# Side-chain swaps in a minibinder against a Butyrivibrio protein-tyrosine-phosphatase

The starting design is a helical minibinder of 70 residues that sits against a lysine-rich patch of helices and a loop on a Butyrivibrio protein-tyrosine-phosphatase. All structures and binding outcomes described here are computed predictions rather than measurements.

Target sequence: MQASVDIHCHIMPGVDDGSRDMDTSLKMLEIAAREGITDVILTPHHKPLHHNVSVERNKIYTKRLNEAVRSAGIDIRLYSGNEIYYSDETQRQLEEGMICTLADSEYVLVEFHPTNPYRAISNAVYQIQGAGFIPIIAHVERYSDIVSHPAYVEELINKGCYIQVNALSVMGKYGFGIKLFVKKLLKNRLVHFVATDAHDTKRRAPYMADCRSYIQRKYGKDYADRIFYENPMSVIRGRII

Starting binder sequence: DVFDFIEELAERLGMSNEEAEDIFEEFMDKLDEDFDDGREYVRNMSPEQRRAFIEAVLRHDPEFFLALFR

Modelled complex:
Amino acid sequence: MQASVDIHCHIMPGVDDGSRDMDTSLKMLEIAAREGITDVILTPHHKPLHHNVSVERNKIYTKRLNEAVRSAGIDIRLYSGNEIYYSDETQRQLEEGMICTLADSEYVLVEFHPTNPYRAISNAVYQIQGAGFIPIIAHVERYSDIVSHPAYVEELINKGCYIQVNALSVMGKYGFGIKLFVKKLLKNRLVHFVATDAHDTKRRAPYMADCRSYIQRKYGKDYADRIFYENPMSVIRGRII
Amino acid sequence: DVFDFIEELAERLGMSNEEAEDIFEEFMDKLDEDFDDGREYVRNMSPEQRRAFIEAVLRHDPEFFLALFR
């Protein structure tokens, strides 16, 4: 099975709306391994007005989960990170080292409210870049203003952003319209990452293999290898995509 | 969701899930080229296939049904 890398999931136990305990995290990682995932960046939510896991604890919990998967015979490597809900404090928090970047790289995973206008999203990109970081837009298919105006995706890329879509969106779990939007992005090679956004062991488990096979059949092996493996490994290695 | 749609289409038309998926994917490919091409693809189905397809779209994604056939 070809190796895939997941840059967006909620598997860290007990810190957000994803996995609630170690047993659930290990079950999710066992599923991920069977799906061909070899490396996972843990991206718990970092949200305003929430009790976010600190950078120090995020790294401690990442280390503990690495030890646990090794003990359980699960062949996956784990890296620290966050999914950042963008706010007016994000630039300062990044500059002050209060948020985990993806695998200690210059890449950051950022999300927005689904109804935020594109202008708010493009301004957030500018502010993150001003802090010295490279923004990856989480599940771009979730933002209604972008879905209604697909040309905005190309604009974001031209501004230096990278684009992540959810595997379940590609496969049609969230409706025909979202699948059609993501299909348009894939056809035009505008997607840089496919990630699971996994939260549990059932409805939002870390499913990847069928999505990779589908993309390989429809859009070619070279593009599938790029967005499932090469691009996310470049993030882990701190290299330019 | 698309998974449930494919299962219903396959059952109603007595075909495999793979065959039903191929029909769905061709429909999506046509829509991606031009929305009218997607409508034409459905219009050119046999009457039995067209009925099953349209009813399954309505059941599993009614908002998309309205966008497709308004």

The binder's first three residues lie along target M171, G172 and K173, and several binder side chains, including F5, F24 and F64, surround target F176. Binder helix 2 rests M28 and L31 on target L180, while its E25, D29, D32 and E33 pair with target lysines.

## Design 1: F24Q and D32S

Both swaps are in helix 2, where F24 touches target F176 and K179, and D32 forms salt bridges with target K184 and K187. Predicted affinity is higher than for the starting design, and this becomes the current lead.

Q24 stays against F176, while S32 only grazes the target. Binder M28 gains contact with F176 as V57 loses it, and binder V2 reaches target G175. Repacking may explain the gain, but neither swap can be credited alone.

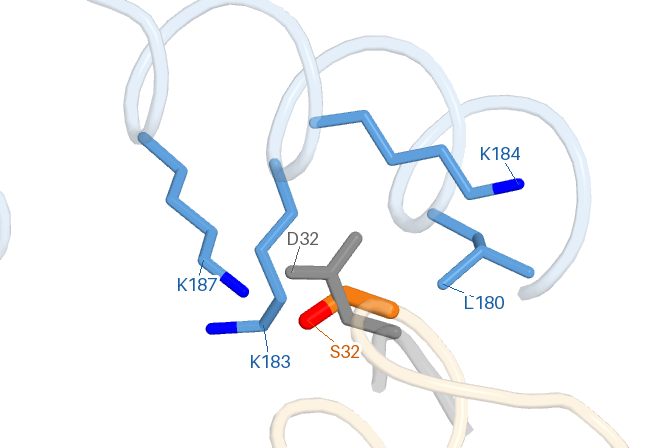
D32S beside target L180, K183, K184 and K187, with the old side chain gray, the new one orange and target residues blue. In every panel, a dashed line is a polar contact in that particular model; the text follows the consensus of the predictions, so the two can differ.

## Design 2: V2F and M28G

V2 in helix 1 makes a backbone hydrogen bond to target G172 and touches G175, F176 and K179. M28 in helix 2 lies across target F176, K179, L180 and K183. Predicted binding is far weaker than for the current lead.

The binder cannot be placed reliably. Phenylalanine may crowd the target loop, and glycine removes a central side chain and tends to destabilize helices, so either could be responsible.

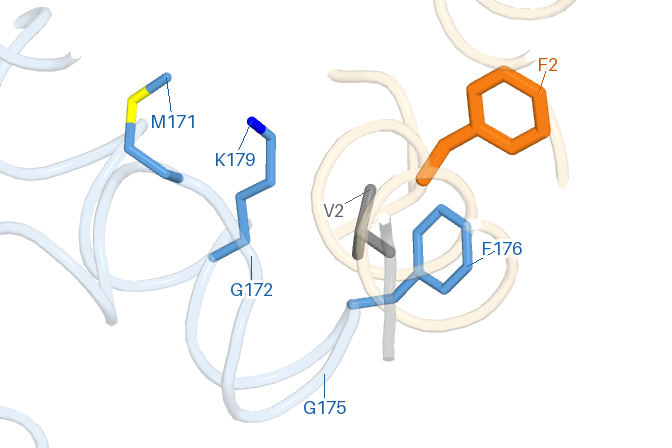
V2F laid onto the earlier design's pose, near target M171, G172, G175, F176 and K179.

## Design 3: L31E

L31 in helix 2 rests on target L180. The design is a much poorer predicted binder, with no dependable bound arrangement. Glutamate probably fits badly because it brings a charge into a nonpolar contact between two leucines.

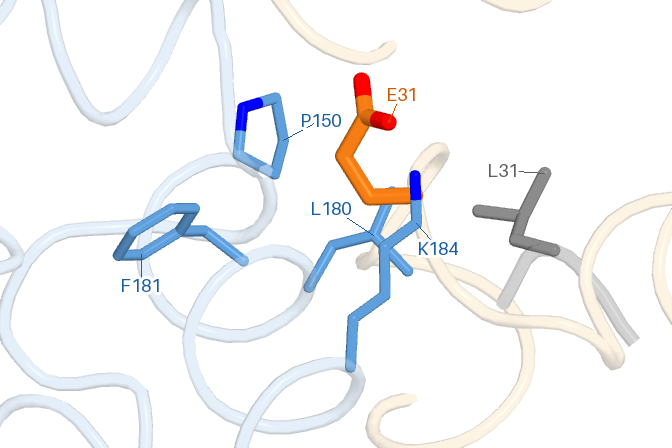
L31E overlaid on the earlier design's pose, with target P150, L180, F181 and K184.

## Design 4: F27N and F64L

F27 in helix 2 and F64 in helix 5 both touch target F176, and F64 also meets G177. The pair comes out far behind in the prediction.

The new contacts are uncertain. Removing two aromatic rings plausibly opens the pocket around F176, though their separate effects are unknown.

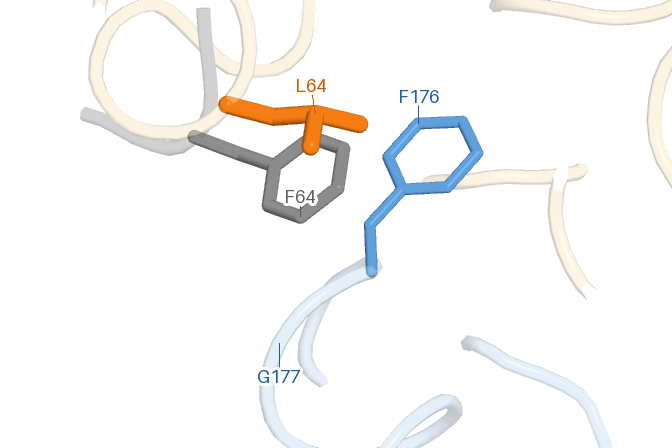
F64L beside target F176 and G177.

## Design 5: P47D

P47 in helix 4 has no lasting contact with the target. Predicted affinity is essentially unchanged, and the swap is not kept. Aspartate makes no stable contact either, which likely explains the indifference.

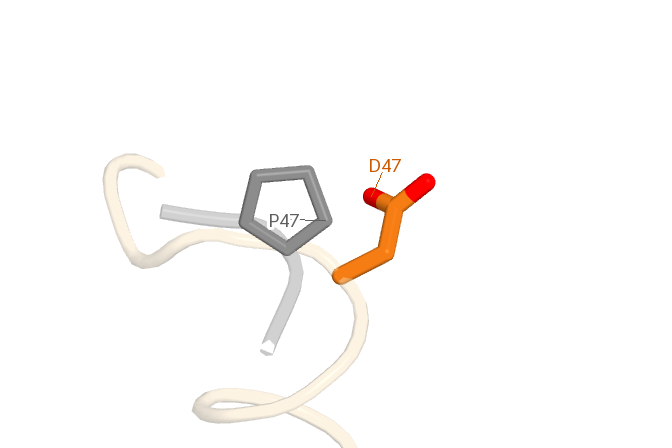
P47D, with no target residue near enough to be drawn.

## Design 6: F27E and L31A

These helix 2 residues cover target F176 and L180, respectively. Swapping both is expected to reduce affinity sharply.

No reliable complex emerges. A charge beside F176 and a shorter side chain at L180 could each erode the hydrophobic center of the interface.

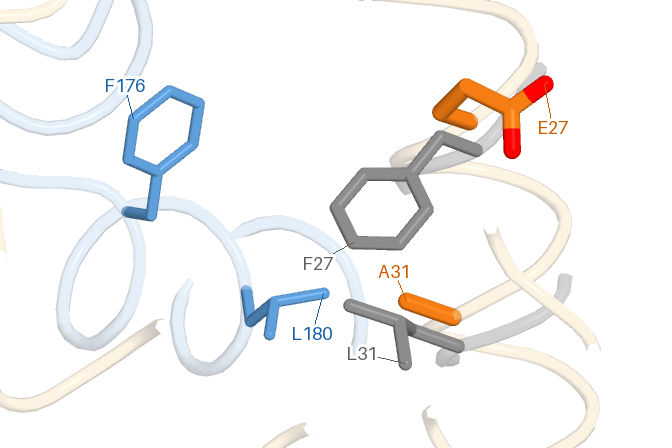
L31A and F27E with target F176 and L180.

## Design 7: F3Y and E25Q

F3 in helix 1 lies against target M171 and K173. E25 in helix 2 forms salt bridges with target K179, K183 and K218, and both touches and hydrogen-bonds to Y214. Predicted affinity is far lower.

The binder's position becomes uncertain. Neutralizing E25 among three lysines is a plausible cause, but the added hydroxyl at position 3 may also contribute.

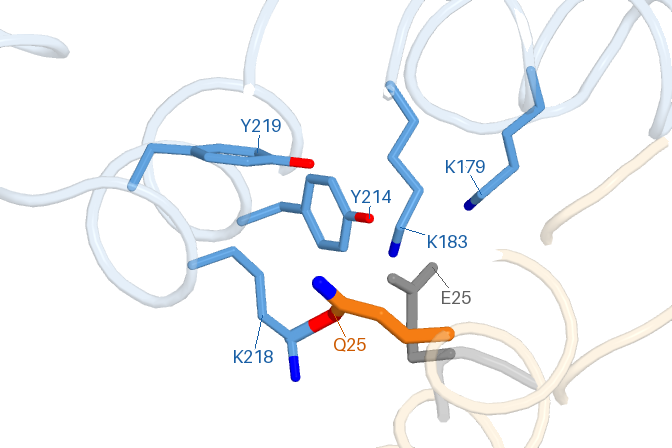
E25Q among target K179, K183, Y214, K218 and Y219.

## Design 8: D1Q

At the binder's N-terminus, D1 leans on target K173 and forms a salt bridge with it. This design comes out behind the current lead in the prediction.

Q1 touches target G175 instead, and binder F3 also loses contact with K173. The aspartate may therefore hold that lysine where F3 can reach it.

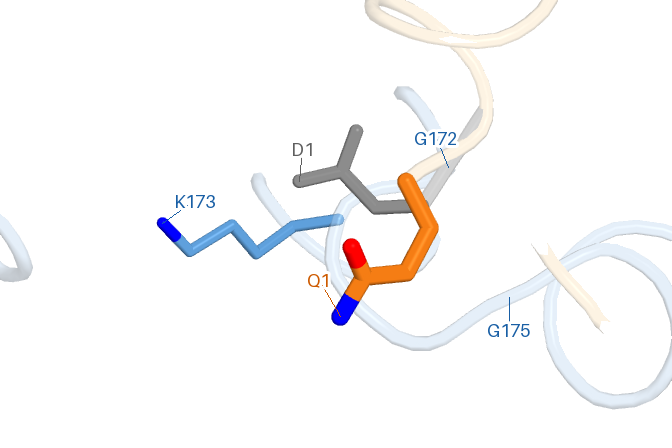
D1Q near target G172, K173 and G175.

## Design 9: D61E

D61, in a binder loop, touches target F176 and hydrogen-bonds to its backbone. With glutamate, predicted binding is weaker.

E61 keeps both interactions and adds contact with target G175, so the contacts do not explain the loss. The longer, more flexible side chain may cost more to hold in place.

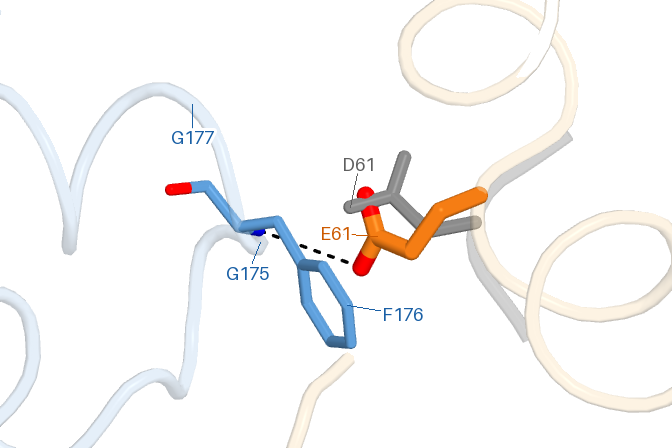
D61E beside target G175, F176 and G177.

## Design 10: F64I

F64 in helix 5 covers target F176 and G177. The isoleucine design is a far poorer predicted binder.

I64 still meets F176 but no longer reaches G177. A flat ring probably covers the surface at this glycine better than a branched side chain does, which also fits design 4.

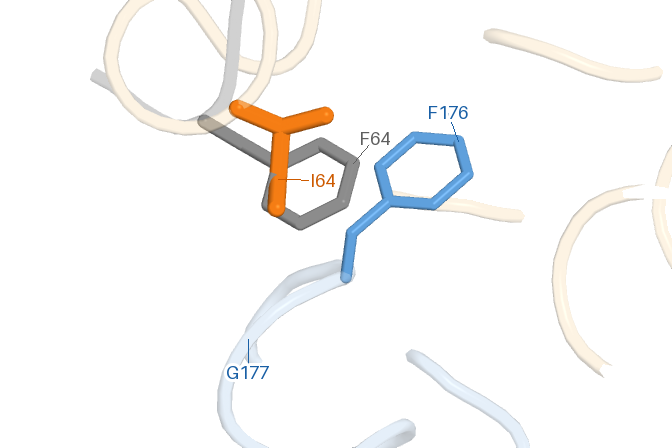
F64I with target F176 and G177.

## Design 11: F5V and D61P

F5 in helix 1 and the loop residue D61 both contact target F176, with D61 supplying the hydrogen bond to its backbone. Predicted affinity is much lower.

The binder finds no well-defined placement. Valine offers less surface, while proline lacks the carboxylate and constrains the loop; either may account for the loss.

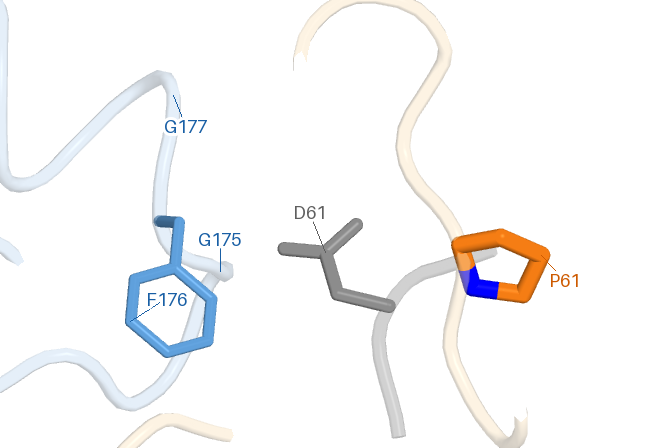
D61P superimposed on the earlier design's pose, beside target G175, F176 and G177.

## Design 12: D29L

D29 in helix 2 pairs with target K183 and K218. The swap is expected to reduce affinity greatly.

L29 has no persistent target contact, although binder E25 gains some packing against K218. Losing both salt bridges is the likely cause.

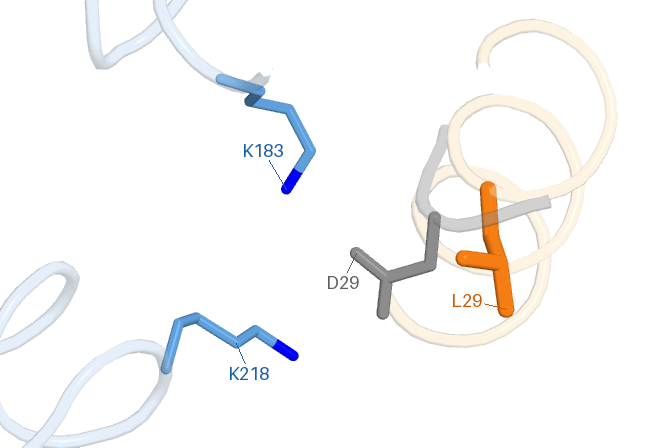
D29L near target K183 and K218.

## Design 13: E25D and D61I

Binder E25 engages target K179, K183, K218 and Y214, and binder D61 bonds to the backbone of target F176. The design comes out far behind in the prediction.

Its bound position is unresolved. Aspartate keeps the charge at position 25 but may lack the reach, and an isoleucine side chain cannot make the hydrogen bond at 61. The two effects cannot be separated.

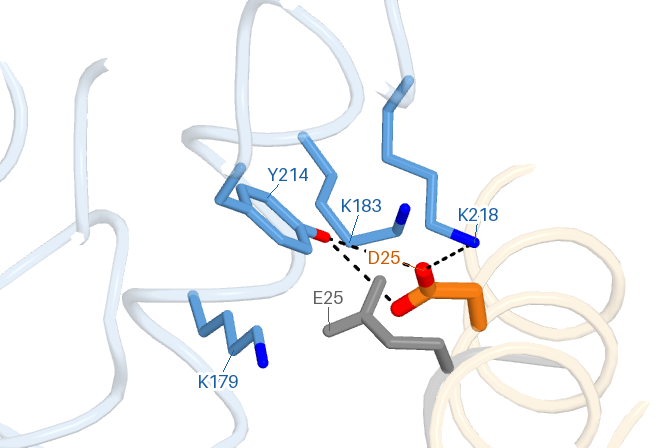
E25D among target K179, K183, Y214 and K218.

## Design 14: S32V

S32, introduced into helix 2 in design 1, only brushes target L180, K183's neighbor K184, and K187. Predicted binding is stronger with valine, and this design becomes the current lead.

V32 settles against target L180, K183 and K184. It probably extends the hydrophobic contact over the leucine and the nonpolar stems of the lysines.

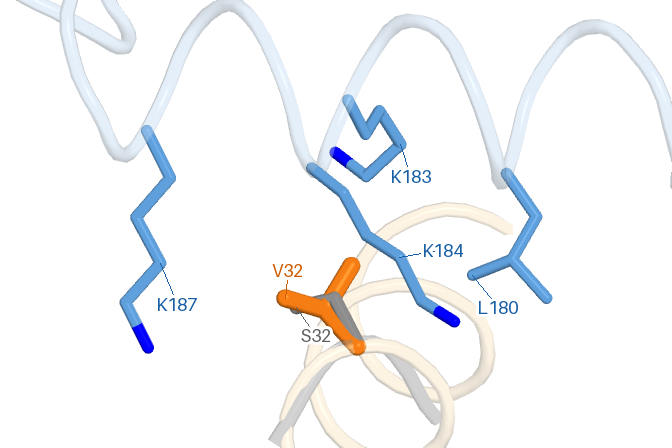
S32V beside target L180, K183, K184 and K187.

## Design 15: D1S and E25Q

Binder D1 pairs with target K173, and binder E25 with target K179, K183 and K218, alongside its bond to Y214. Against the new lead, predicted affinity is far lower.

S1 still touches K173, and Q25 keeps its packing and hydrogen bond with Y214, but the salt bridges at both positions are gone. This suggests that charge matters beyond contact alone, though each swap's share is unknown.

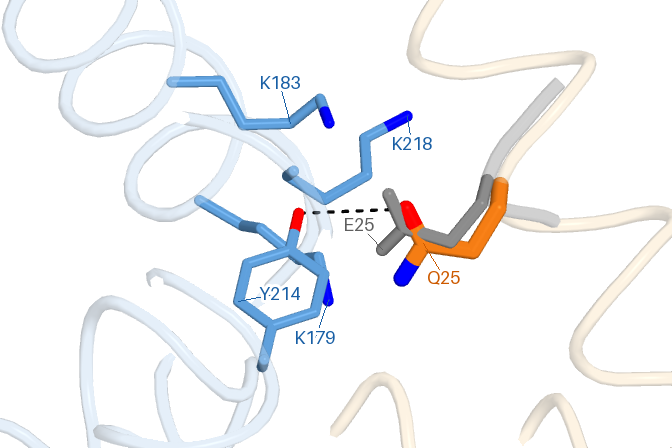
E25Q with target K179, K183, Y214 and K218.

## The final design: F24Q and D32V

Design 14 is the best overall, carrying Q24 from design 1 and V32 by way of serine. It is a far better predicted binder than the starting design, and its interface is modelled with confidence. In this complex Q24 touches target F176 and also hydrogen-bonds to target K179.

Final binder sequence: DVFDFIEELAERLGMSNEEAEDIQEEFMDKLVEDFDDGREYVRNMSPEQRRAFIEAVLRHDPEFFLALFR

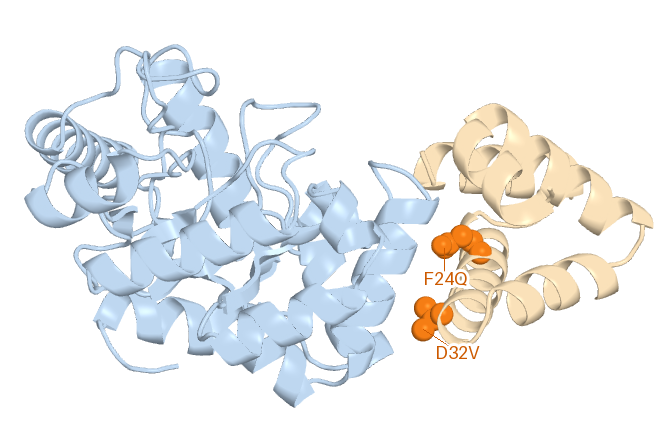
The final complex, with the target pale blue, the binder pale orange and the changed side chains Q24 and V32 as orange spheres.

## What this target wants from a binder

The predictions favor a hydrophobic center around target F176 and L180, built from binder V2, F5, F27, M28, L31 and F64. Single swaps support an aromatic ring at 64, a nonpolar side chain at 31 and valine over serine at 32. Evidence for the other central positions, for F3 and for glutamine at 24 comes only from paired swaps.

Around that center, the predictions favor acidic side chains: binder D1 for target K173, D29 for target K183 and K218, and, on paired evidence, E25 for target K179, K183 and K218. At binder position 61, aspartate is preferred to glutamate against the backbone of target F176.

The changes to avoid are those that put charge into the center, shrink its side chains or neutralize these acids. A nearby lysine does not always call for an acid, however: the best predicted binder gives up the salt bridges at position 32 and packs a valine there.